# Binding the F21 face of a multi-ubiquitin domain protein

A phenylalanine on an exposed strand, with lysines close by, is the most distinctive feature of this site. The target is the Multi-ubiquitin domain-containing protein from Deinococcus, and the sequence shown may be one domain of it. The binder is a minibinder of 70 residues. All structures and binding effects described here are computed predictions; none has been measured.

Target sequence: MTSNKEQHKPKPQPQHSVNIFINQKKHEVTAATMTPRQLLELAGEQPEQTKLSLKDQGQLHAYDNLDENVPLRNGMHFIATYIGSTPVS

Starting binder sequence: NSMRRFLKKIIKVVKKTGLVKPQFISSLEYLIEDAKKGKDEEARETFEGLFNAFYTKKEQAKILKEVAKQ

Predicted complex (target, then binder):
Amino acid sequence: MTSNKEQHKPKPQPQHSVNIFINQKKHEVTAATMTPRQLLELAGEQPEQTKLSLKDQGQLHAYDNLDENVPLRNGMHFIATYIGSTPVS
Amino acid sequence: NSMRRFLKKIIKVVKKTGLVKPQFISSLEYLIEDAKKGKDEEARETFEGLFNAFYTKKEQAKILKEVAKQ
């Protein structure tokens, strides 16, 4: 029987302030995670009309789930792209 | 301080190697201001994230190799 107890344990951090970028604007946030919905709202965008992508290695990786938890790290760069009216469920 | 000098070397090197990206440069200017305020550790962590966001590992290695020559 393997132990299945292991909850993820992030490294201890003395503070939760991280600097992220959304469309070239710096945002200092105090949360360890945020959802793409929250990130878009922080940038002043309409989440249902906007795609959020993470820039990584010069490539864009879109988030399909606006409510997934995104662990934040200093220097993350997100791109918010208007995609028009999308049917809302 | 050493973080500000490092960031300025990075800007110089990306221009020298033809790997300049305007959004990366703009982001580094924020970090240079942070380093002036004595937030060197935070600026270092942010740089690492930005570097990884904008450049492939090959490009990163090329840039760092050139910085090491400075």
């Amino acid at each position: 029987m393997t132990s299945n107890k292991e909850q993820h344990k992030p490294k201890p951090q003395p503070q939760h302030s991280v600097n992220i970028f959304i469309n070239q604007k710096k945002h200092e946030v105090t949360a360890a995670t945020m959802t793409p919905r929250q990130l878009l709202e922080l940038a002043g965008e309409q989440p249902e009309q906007t795609k959020l992508s993470l820039k990584d290695q010069g490539q864009l990786h879109a988030y399909d789930n606006l409510d997934e938890n995104v662990p934040l790290r200093n220097g993350m760069h997100f791109i918010a792209t208007y995609i028009g009216s999308t049917p809302v469920s | 301080n050493s973080m500000r000098r490092f960031l300025k070397k990075i800007i110089k090197v990306v221009k020298k190697t033809g790997l300049v990206k305007p959004q990366f440069i703009s982001s580094l200017e924020y970090l240079i201001e942070d380093a002036k305020k004595g937030k060197d550790e935070e600026a270092r962590e942010t740089f690492e994230g930005l570097f990884n966001a904008f450049y492939t590992k090959k490009e990163q290695a090329k840039i760092l190799k050139e910085v090491a020559k400075q």

## The site

The phenylalanine is the target's F21. In the starting model, the binder's S27 and Y30 on helix 2 and T46 and L50 on helix 3 all rest against it. To one side lies the target's K26, paired by charge with the binder's D34. To the other, the binder's F54 covers the target's K55 and H77. Between them, backbone hydrogen bonds tie the binder's L50, N52 and A53 to the target's G75, Q57 and G58.

Each trial below changes one or two binder residues in the best design so far.

## The N74 and Q24 edges

Trial 1 combines S26N + E45D. S26, on helix 2, has no steady target contact. E45, on helix 3, hydrogen-bonds to the target's N74 and lies against it. For this binder, S26N + E45D is predicted to help binding, and the pair is carried forward. N26 comes loosely near the target's Q24, while D45 stays against N74 without the hydrogen bond. These contacts don't explain the gain, and the two mutations can't be separated.

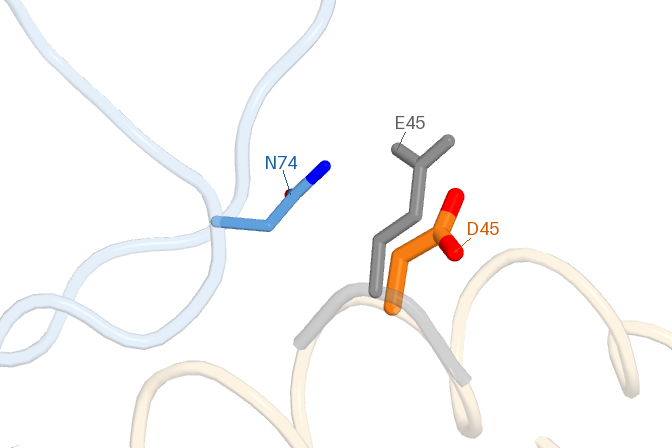
Close-up of E45D, with the old side chain in gray, the new one in orange and the target's N74 in blue. Dashes in these pictures mark polar contacts in a single prediction; the description keeps to bonds found in a majority of the models.

Trial 2 is Q23L, on helix 2. Q23 sits against the target's Q24 and hydrogen-bonds to K55. The Q23L change is predicted to help binding, and L23 joins the best design so far. L23 still lies against Q24, but the bond to K55 is gone. A likely reason is that a nonpolar side chain suits this partly covered spot better than a polar one.

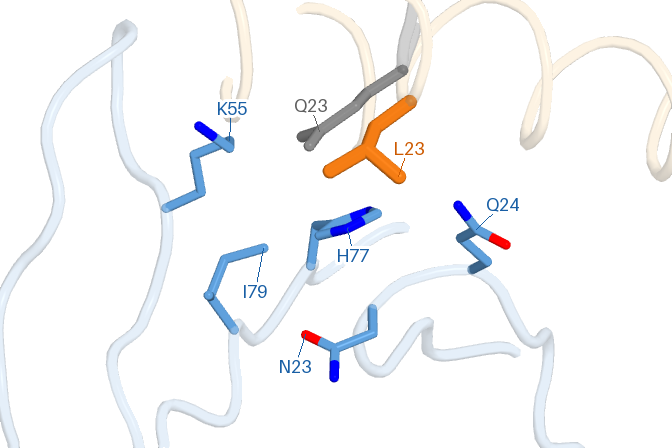
Close-up of Q23L, with the target's N23, Q24, K55, H77 and I79.

## The K55 and H77 patch

Trial 3 is F54L, on helix 3. F54 covers the target's K55 and H77. So here's the deal with the F54L variant: it is predicted to bind the target far worse, so F54 stays. L54 still reaches both residues, and the binder's K57 now meets Q57. However, L50 loses its packing and backbone hydrogen bond at G75, and A53 loses touch with K55. Leucine probably falls short because it lacks phenylalanine's broad aromatic face.

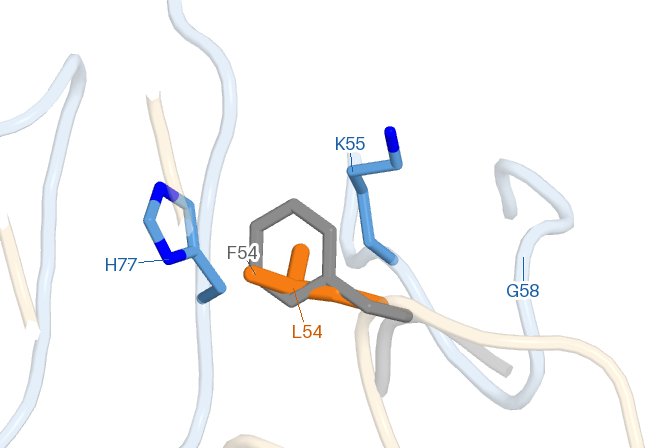
Close-up of F54L, with the target's K55, G58 and H77.

Trial 4 combines T46V + F51L, both on helix 3. T46 rests against the target's F21, while F51 has no steady target contact. It is through T46V + F51L that the binder is modified, and its predicted affinity for the target falls sharply; neither mutation is kept. V46 touches both F21 and N74, L51 still touches nothing on the target, and N52 gains a hydrogen bond to D56. The contacts don't account for the loss, nor do they show which mutation causes it.

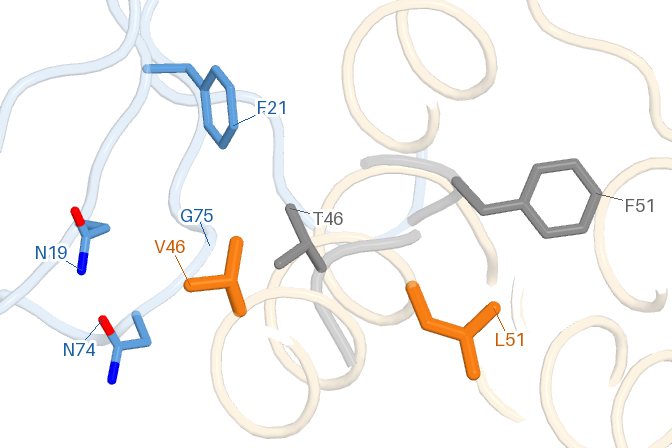
Close-up of T46V and F51L, with the target's N19, F21, N74 and G75.

Trial 5 combines A53F + F54W. A53 touches the target's K55 and makes backbone hydrogen bonds with Q57 and G58; F54 covers K55 and H77. Quick pass on A53F + F54W: it seems to hurt binding in the prediction, and the best design so far is unchanged. F53 spreads over K55, D56, G75 and M76, and W54 adds a hydrogen bond to H77. Meanwhile L50 and N52 lose their backbone hydrogen bonds with G75 and Q57. The added bulk may disturb that backbone pairing.

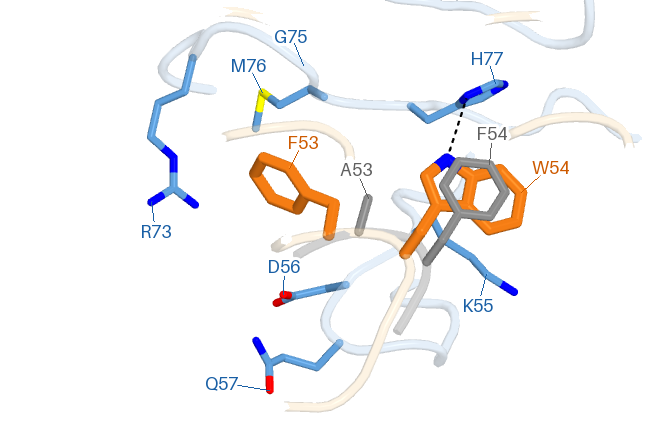
Close-up of A53F and F54W, with the target's K55, D56, Q57, R73, G75, M76 and H77.

## Q24, N74 and the Q57 loop

Trial 6 combines L23S + D45Y. L23 lies against the target's Q24, and D45 against N74. For this binder, L23S + D45Y is predicted to hinder binding strongly, so L23 and D45 remain. Both new residues keep their neighbors, but N26 loses its hydrogen bond to the backbone of Q24. Serine's smaller, polar side chain may be part of the problem, though Y45 could be too.

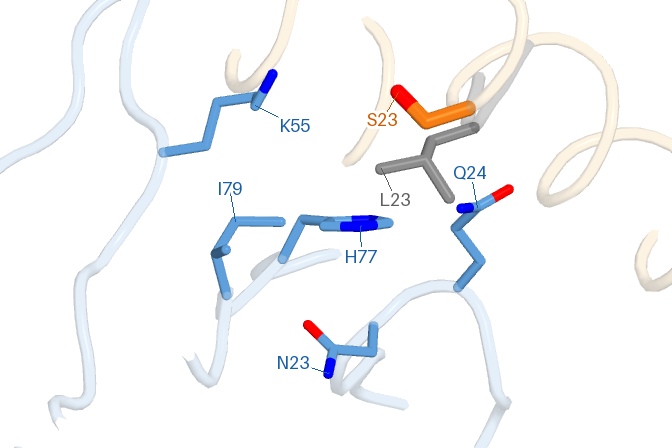
Close-up of L23S, with the target's N23, Q24, K55, H77 and I79.

Trial 7 combines E42R + A53N, on helix 3. E42 hydrogen-bonds to the target's N19 but sits near E28, which has the same charge. A53 touches K55 and pairs through its backbone with Q57 and G58. The E42R + A53N change is predicted to hurt binding badly, and it is dropped. R42 hydrogen-bonds to S17, and the side chain of N53 to the backbone of G75. The backbone bonds from L50 to G75 and from N52 to Q57 disappear, which the new polar contacts may not repay.

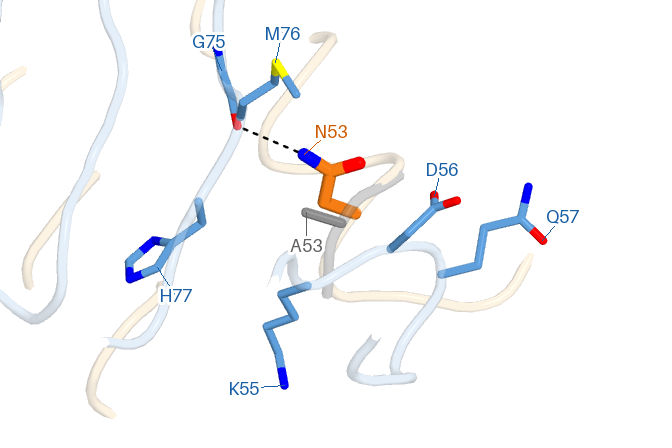
Close-up of A53N, with the target's K55, D56, Q57, G75, M76 and H77.

Trial 8 combines E42R + A53P, starting from the same E42 and A53 contacts. So here's the deal with the E42R + A53P variant: it is predicted to bind the target far worse, and the best design so far stands. R42 now forms a salt bridge with the target's E28 and a hydrogen bond to S17. P53 touches K55 and H77 and keeps its backbone bonds, yet L50 again loses its own to G75. That loss may outweigh the better charge match, but the mutations are not separated.

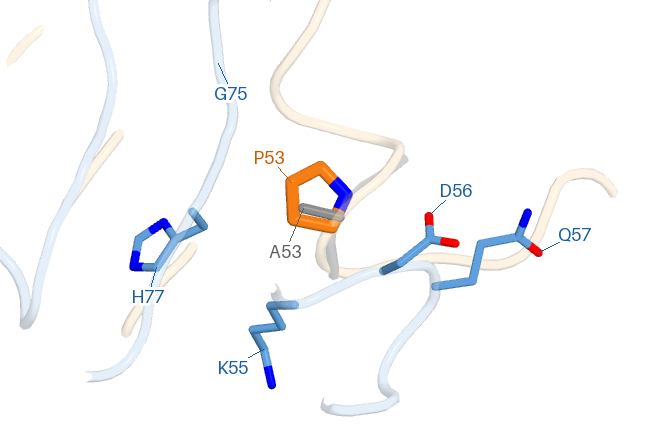
Close-up of A53P, with the target's K55, D56, Q57, G75 and H77.

## N74, K55 and H77

Trial 9 combines D45E + F54E. D45 lies against the target's N74, and F54 covers K55 and H77. It is through D45E + F54E that the binder is modified, and its predicted affinity for the target falls; D45 and F54 stay. E45 hydrogen-bonds to N74, while E54 forms a salt bridge with K55 and a hydrogen bond to H77. L50 shifts its contact from G75 to H77. Charge and polarity at 54 probably don't replace the nonpolar surface of phenylalanine.

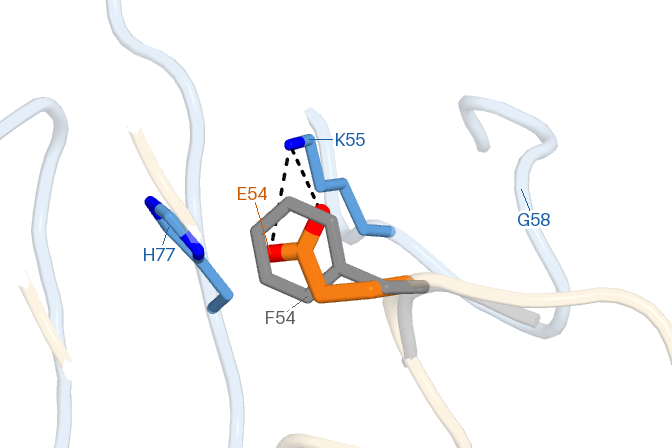
Close-up of F54E, with the target's K55, G58 and H77.

Trial 10 combines L31F + F54R. L31, on helix 2, only grazes the target's F21, while F54 covers K55 and H77. Quick pass on L31F + F54R: it seems to hurt binding severely in the prediction, and neither mutation is adopted. The model can't place this variant reliably, so its contacts can't be read. One plausible reason is that R54 brings positive charge towards the target's K55, which is also positive.

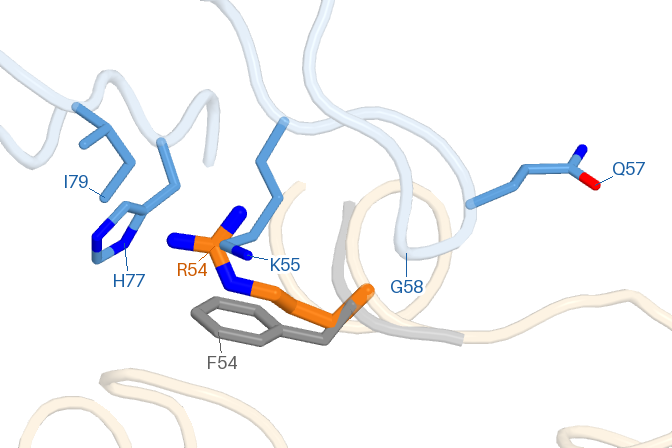
Close-up of F54R, laid onto the earlier design's pose, with the target's K55, Q57, G58, H77 and I79.

## From K55 to Q24

Trial 11 combines K21D + S27A. K21, in a loop, lightly touches the target's G58, and S27, on helix 2, rests against F21. For this binder, K21D + S27A is predicted to help binding, and both mutations are carried forward. D21 forms a salt bridge with K55, and A27 keeps its place against F21. N26 now packs against Q24, while A53 loses touch with K55. The new opposite-charge pair is a likely contributor, though S27A may also matter.

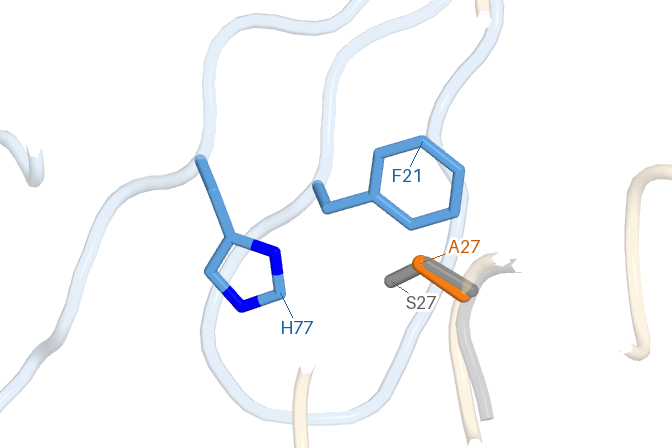
Close-up of S27A, with the target's F21 and H77.

Trial 12 combines L23G + N26F, on helix 2. L23 has light contact with the target's N23, Q24, H77 and I79. N26 lies against Q24 and hydrogen-bonds to its backbone. The L23G + N26F change is predicted to hurt binding badly, so L23 and N26 stay. G23 only grazes Q24 and H77, and F26 touches Q24 without the hydrogen bond. Losing leucine's nonpolar side chain and asparagine's polar one together probably weakens this edge.

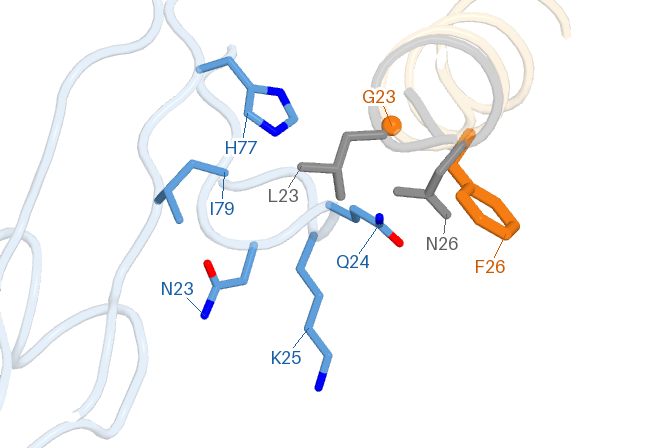
Close-up of L23G and N26F, with the target's N23, Q24, K25, H77 and I79.

## The F21 and K26 strand

Trial 13 combines D34I + L50V. D34, on helix 2, forms a salt bridge with the target's K26. L50 rests against F21 and G75 and shares a backbone hydrogen bond with G75. So here's the deal with the D34I + L50V variant: it is predicted to bind the target about the same, and the best design so far is kept. I34 lies against K26, and V50 keeps every contact of L50. Nonpolar contact with the carbon chain of K26 may make up for the lost charge pair.

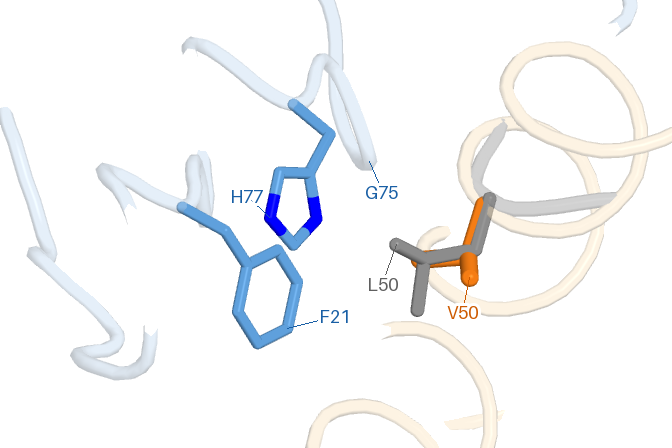
Close-up of L50V, with the target's F21, G75 and H77.

Trial 14 combines L31M + K57L. L31 grazes the target's F21, and K57, on helix 4, grazes Q57. It is through L31M + K57L that the binder is modified, and its predicted affinity for the target holds steady; the mutations are not carried forward. M31 lightly touches F21 and K26, and the backbone of L57 hydrogen-bonds to Q57. Both positions probably lie at the margin of the interface, where such swaps change little.

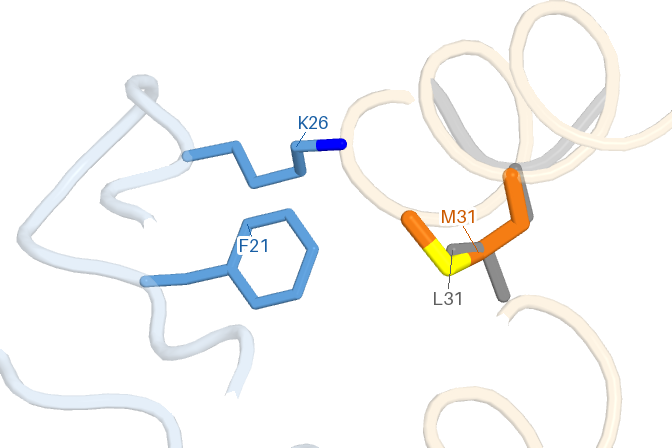
Close-up of L31M, with the target's F21 and K26.

Trial 15 combines Y30F + D34E, on helix 2. Y30 lies across the target's F21, K25 and K26, and D34 pairs with K26. Quick pass on Y30F + D34E: it seems to hurt binding in the prediction, and Y30 and D34 remain. F30 keeps F21 and K26 but loses K25, while E34 keeps the salt bridge. N26 and T46 also lose their packing on Q24 and F21. The missing tyrosine hydroxyl may matter, but D34E can't be excluded as the cause.

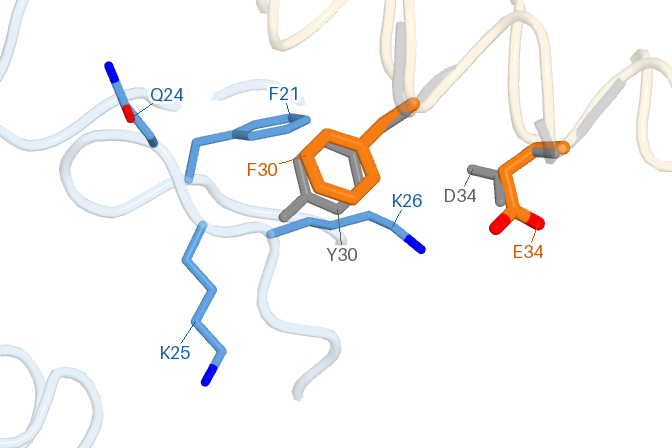
Close-up of Y30F and D34E, with the target's F21, Q24, K25 and K26.

## N19, G75 and the far patch

Trial 16 is E42P, on helix 3. E42 rests against the target's N19 and hydrogen-bonds to it, with the like-charged E28 nearby. For this binder, E42P is predicted to be binding-neutral, and E42 is kept. P42 only grazes N19, but T46 now packs against N19 and hydrogen-bonds to it. That new contact may balance what E42 gave up.

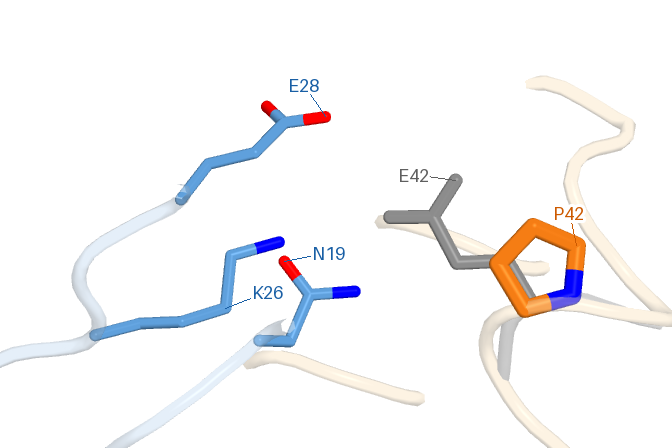
Close-up of E42P, with the target's N19, K26 and E28.

Trial 17 is L50F, on helix 3. L50 rests against the target's F21 and G75 and pairs with G75 through the backbone. The L50F change is predicted to hurt binding badly, and L50 stays. F50 keeps all of those contacts, and D45 gains a hydrogen bond to N74. Elsewhere, N26 loses its packing on Q24 and T46 its packing on F21. The larger ring may crowd this spot.

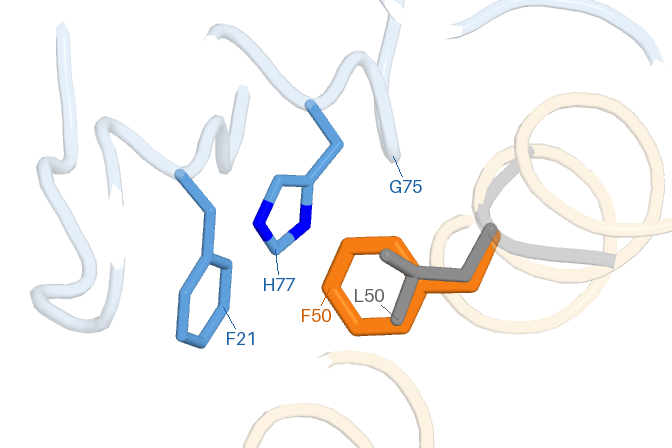
Close-up of L50F, with the target's F21, G75 and H77.

Trial 18 combines D34Y + F54M. D34 pairs with the target's K26, and F54 covers K55 and H77. So here's the deal with the D34Y + F54M variant: it is predicted to bind the target far worse, and it is set aside. Y34 packs against N19 and K26 and hydrogen-bonds to both, and M54 still reaches K55 and H77. L50 loses its packing on G75, and A53 a backbone bond with D56. Methionine has no aromatic ring, which may again be the weakness at 54, though D34Y is not ruled out.

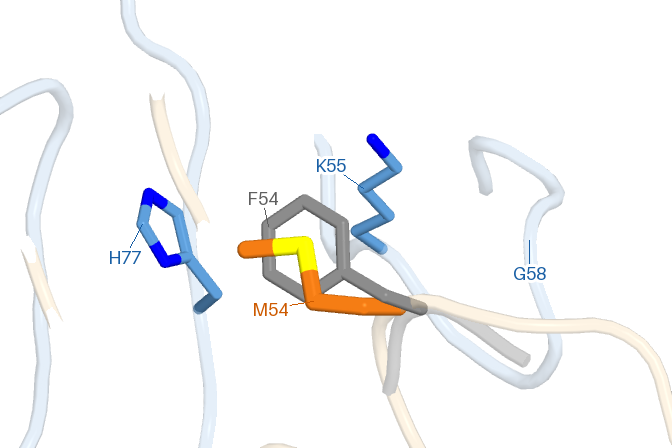
Close-up of F54M, with the target's K55, G58 and H77.

## The final design

The best design overall is the one from trial 11. It carries K21D, Q23L, S26N, S27A and E45D, and is predicted to bind far better than the starting design.

Final binder sequence: NSMRRFLKKIIKVVKKTGLVDPLFINALEYLIEDAKKGKDEEARDTFEGLFNAFYTKKEQAKILKEVAKQ

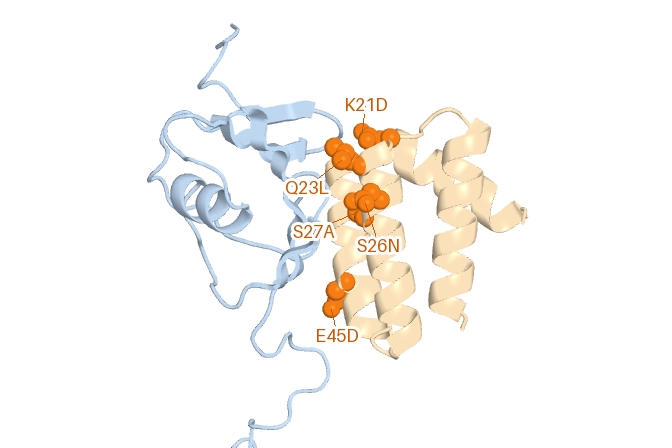
The whole final complex, with the target in pale blue, the binder in pale orange and the side chains that differ from the start as orange spheres.

## What this target wants from a binder

The predictions favor a phenylalanine at 54, over the target's K55 and H77. Leucine alone costs a great deal there, and tryptophan, glutamate, arginine and methionine all appear in weaker variants, though each with a second mutation.

Position 50, against F21 and G75, favors a mid-sized nonpolar side chain. Leucine works, valine is tolerated alongside D34I, and phenylalanine alone is strongly unfavorable. Position 23 favors leucine over glutamine; serine and glycine appear only in much weaker pairs.

Near K55, an aspartate at 21 looks useful for its opposite charge, with small A27 against F21, but those two were tested only together. The same caution covers N26 and D45.

Keeping Y30 and A53 is the safer choice, since every variant that changes them is predicted to be worse, always with a partner mutation. At 34, the salt bridge with K26 seems replaceable by isoleucine, at least beside L50V. Position 42 tolerates proline, so its contact with N19 seems dispensable.

What to avoid is trading the nonpolar cover over K55 and H77 for polar contacts, or adding bulk at 50. New hydrogen bonds and salt bridges often accompany weaker predictions here, so a gained contact is not by itself a sign of a better binder.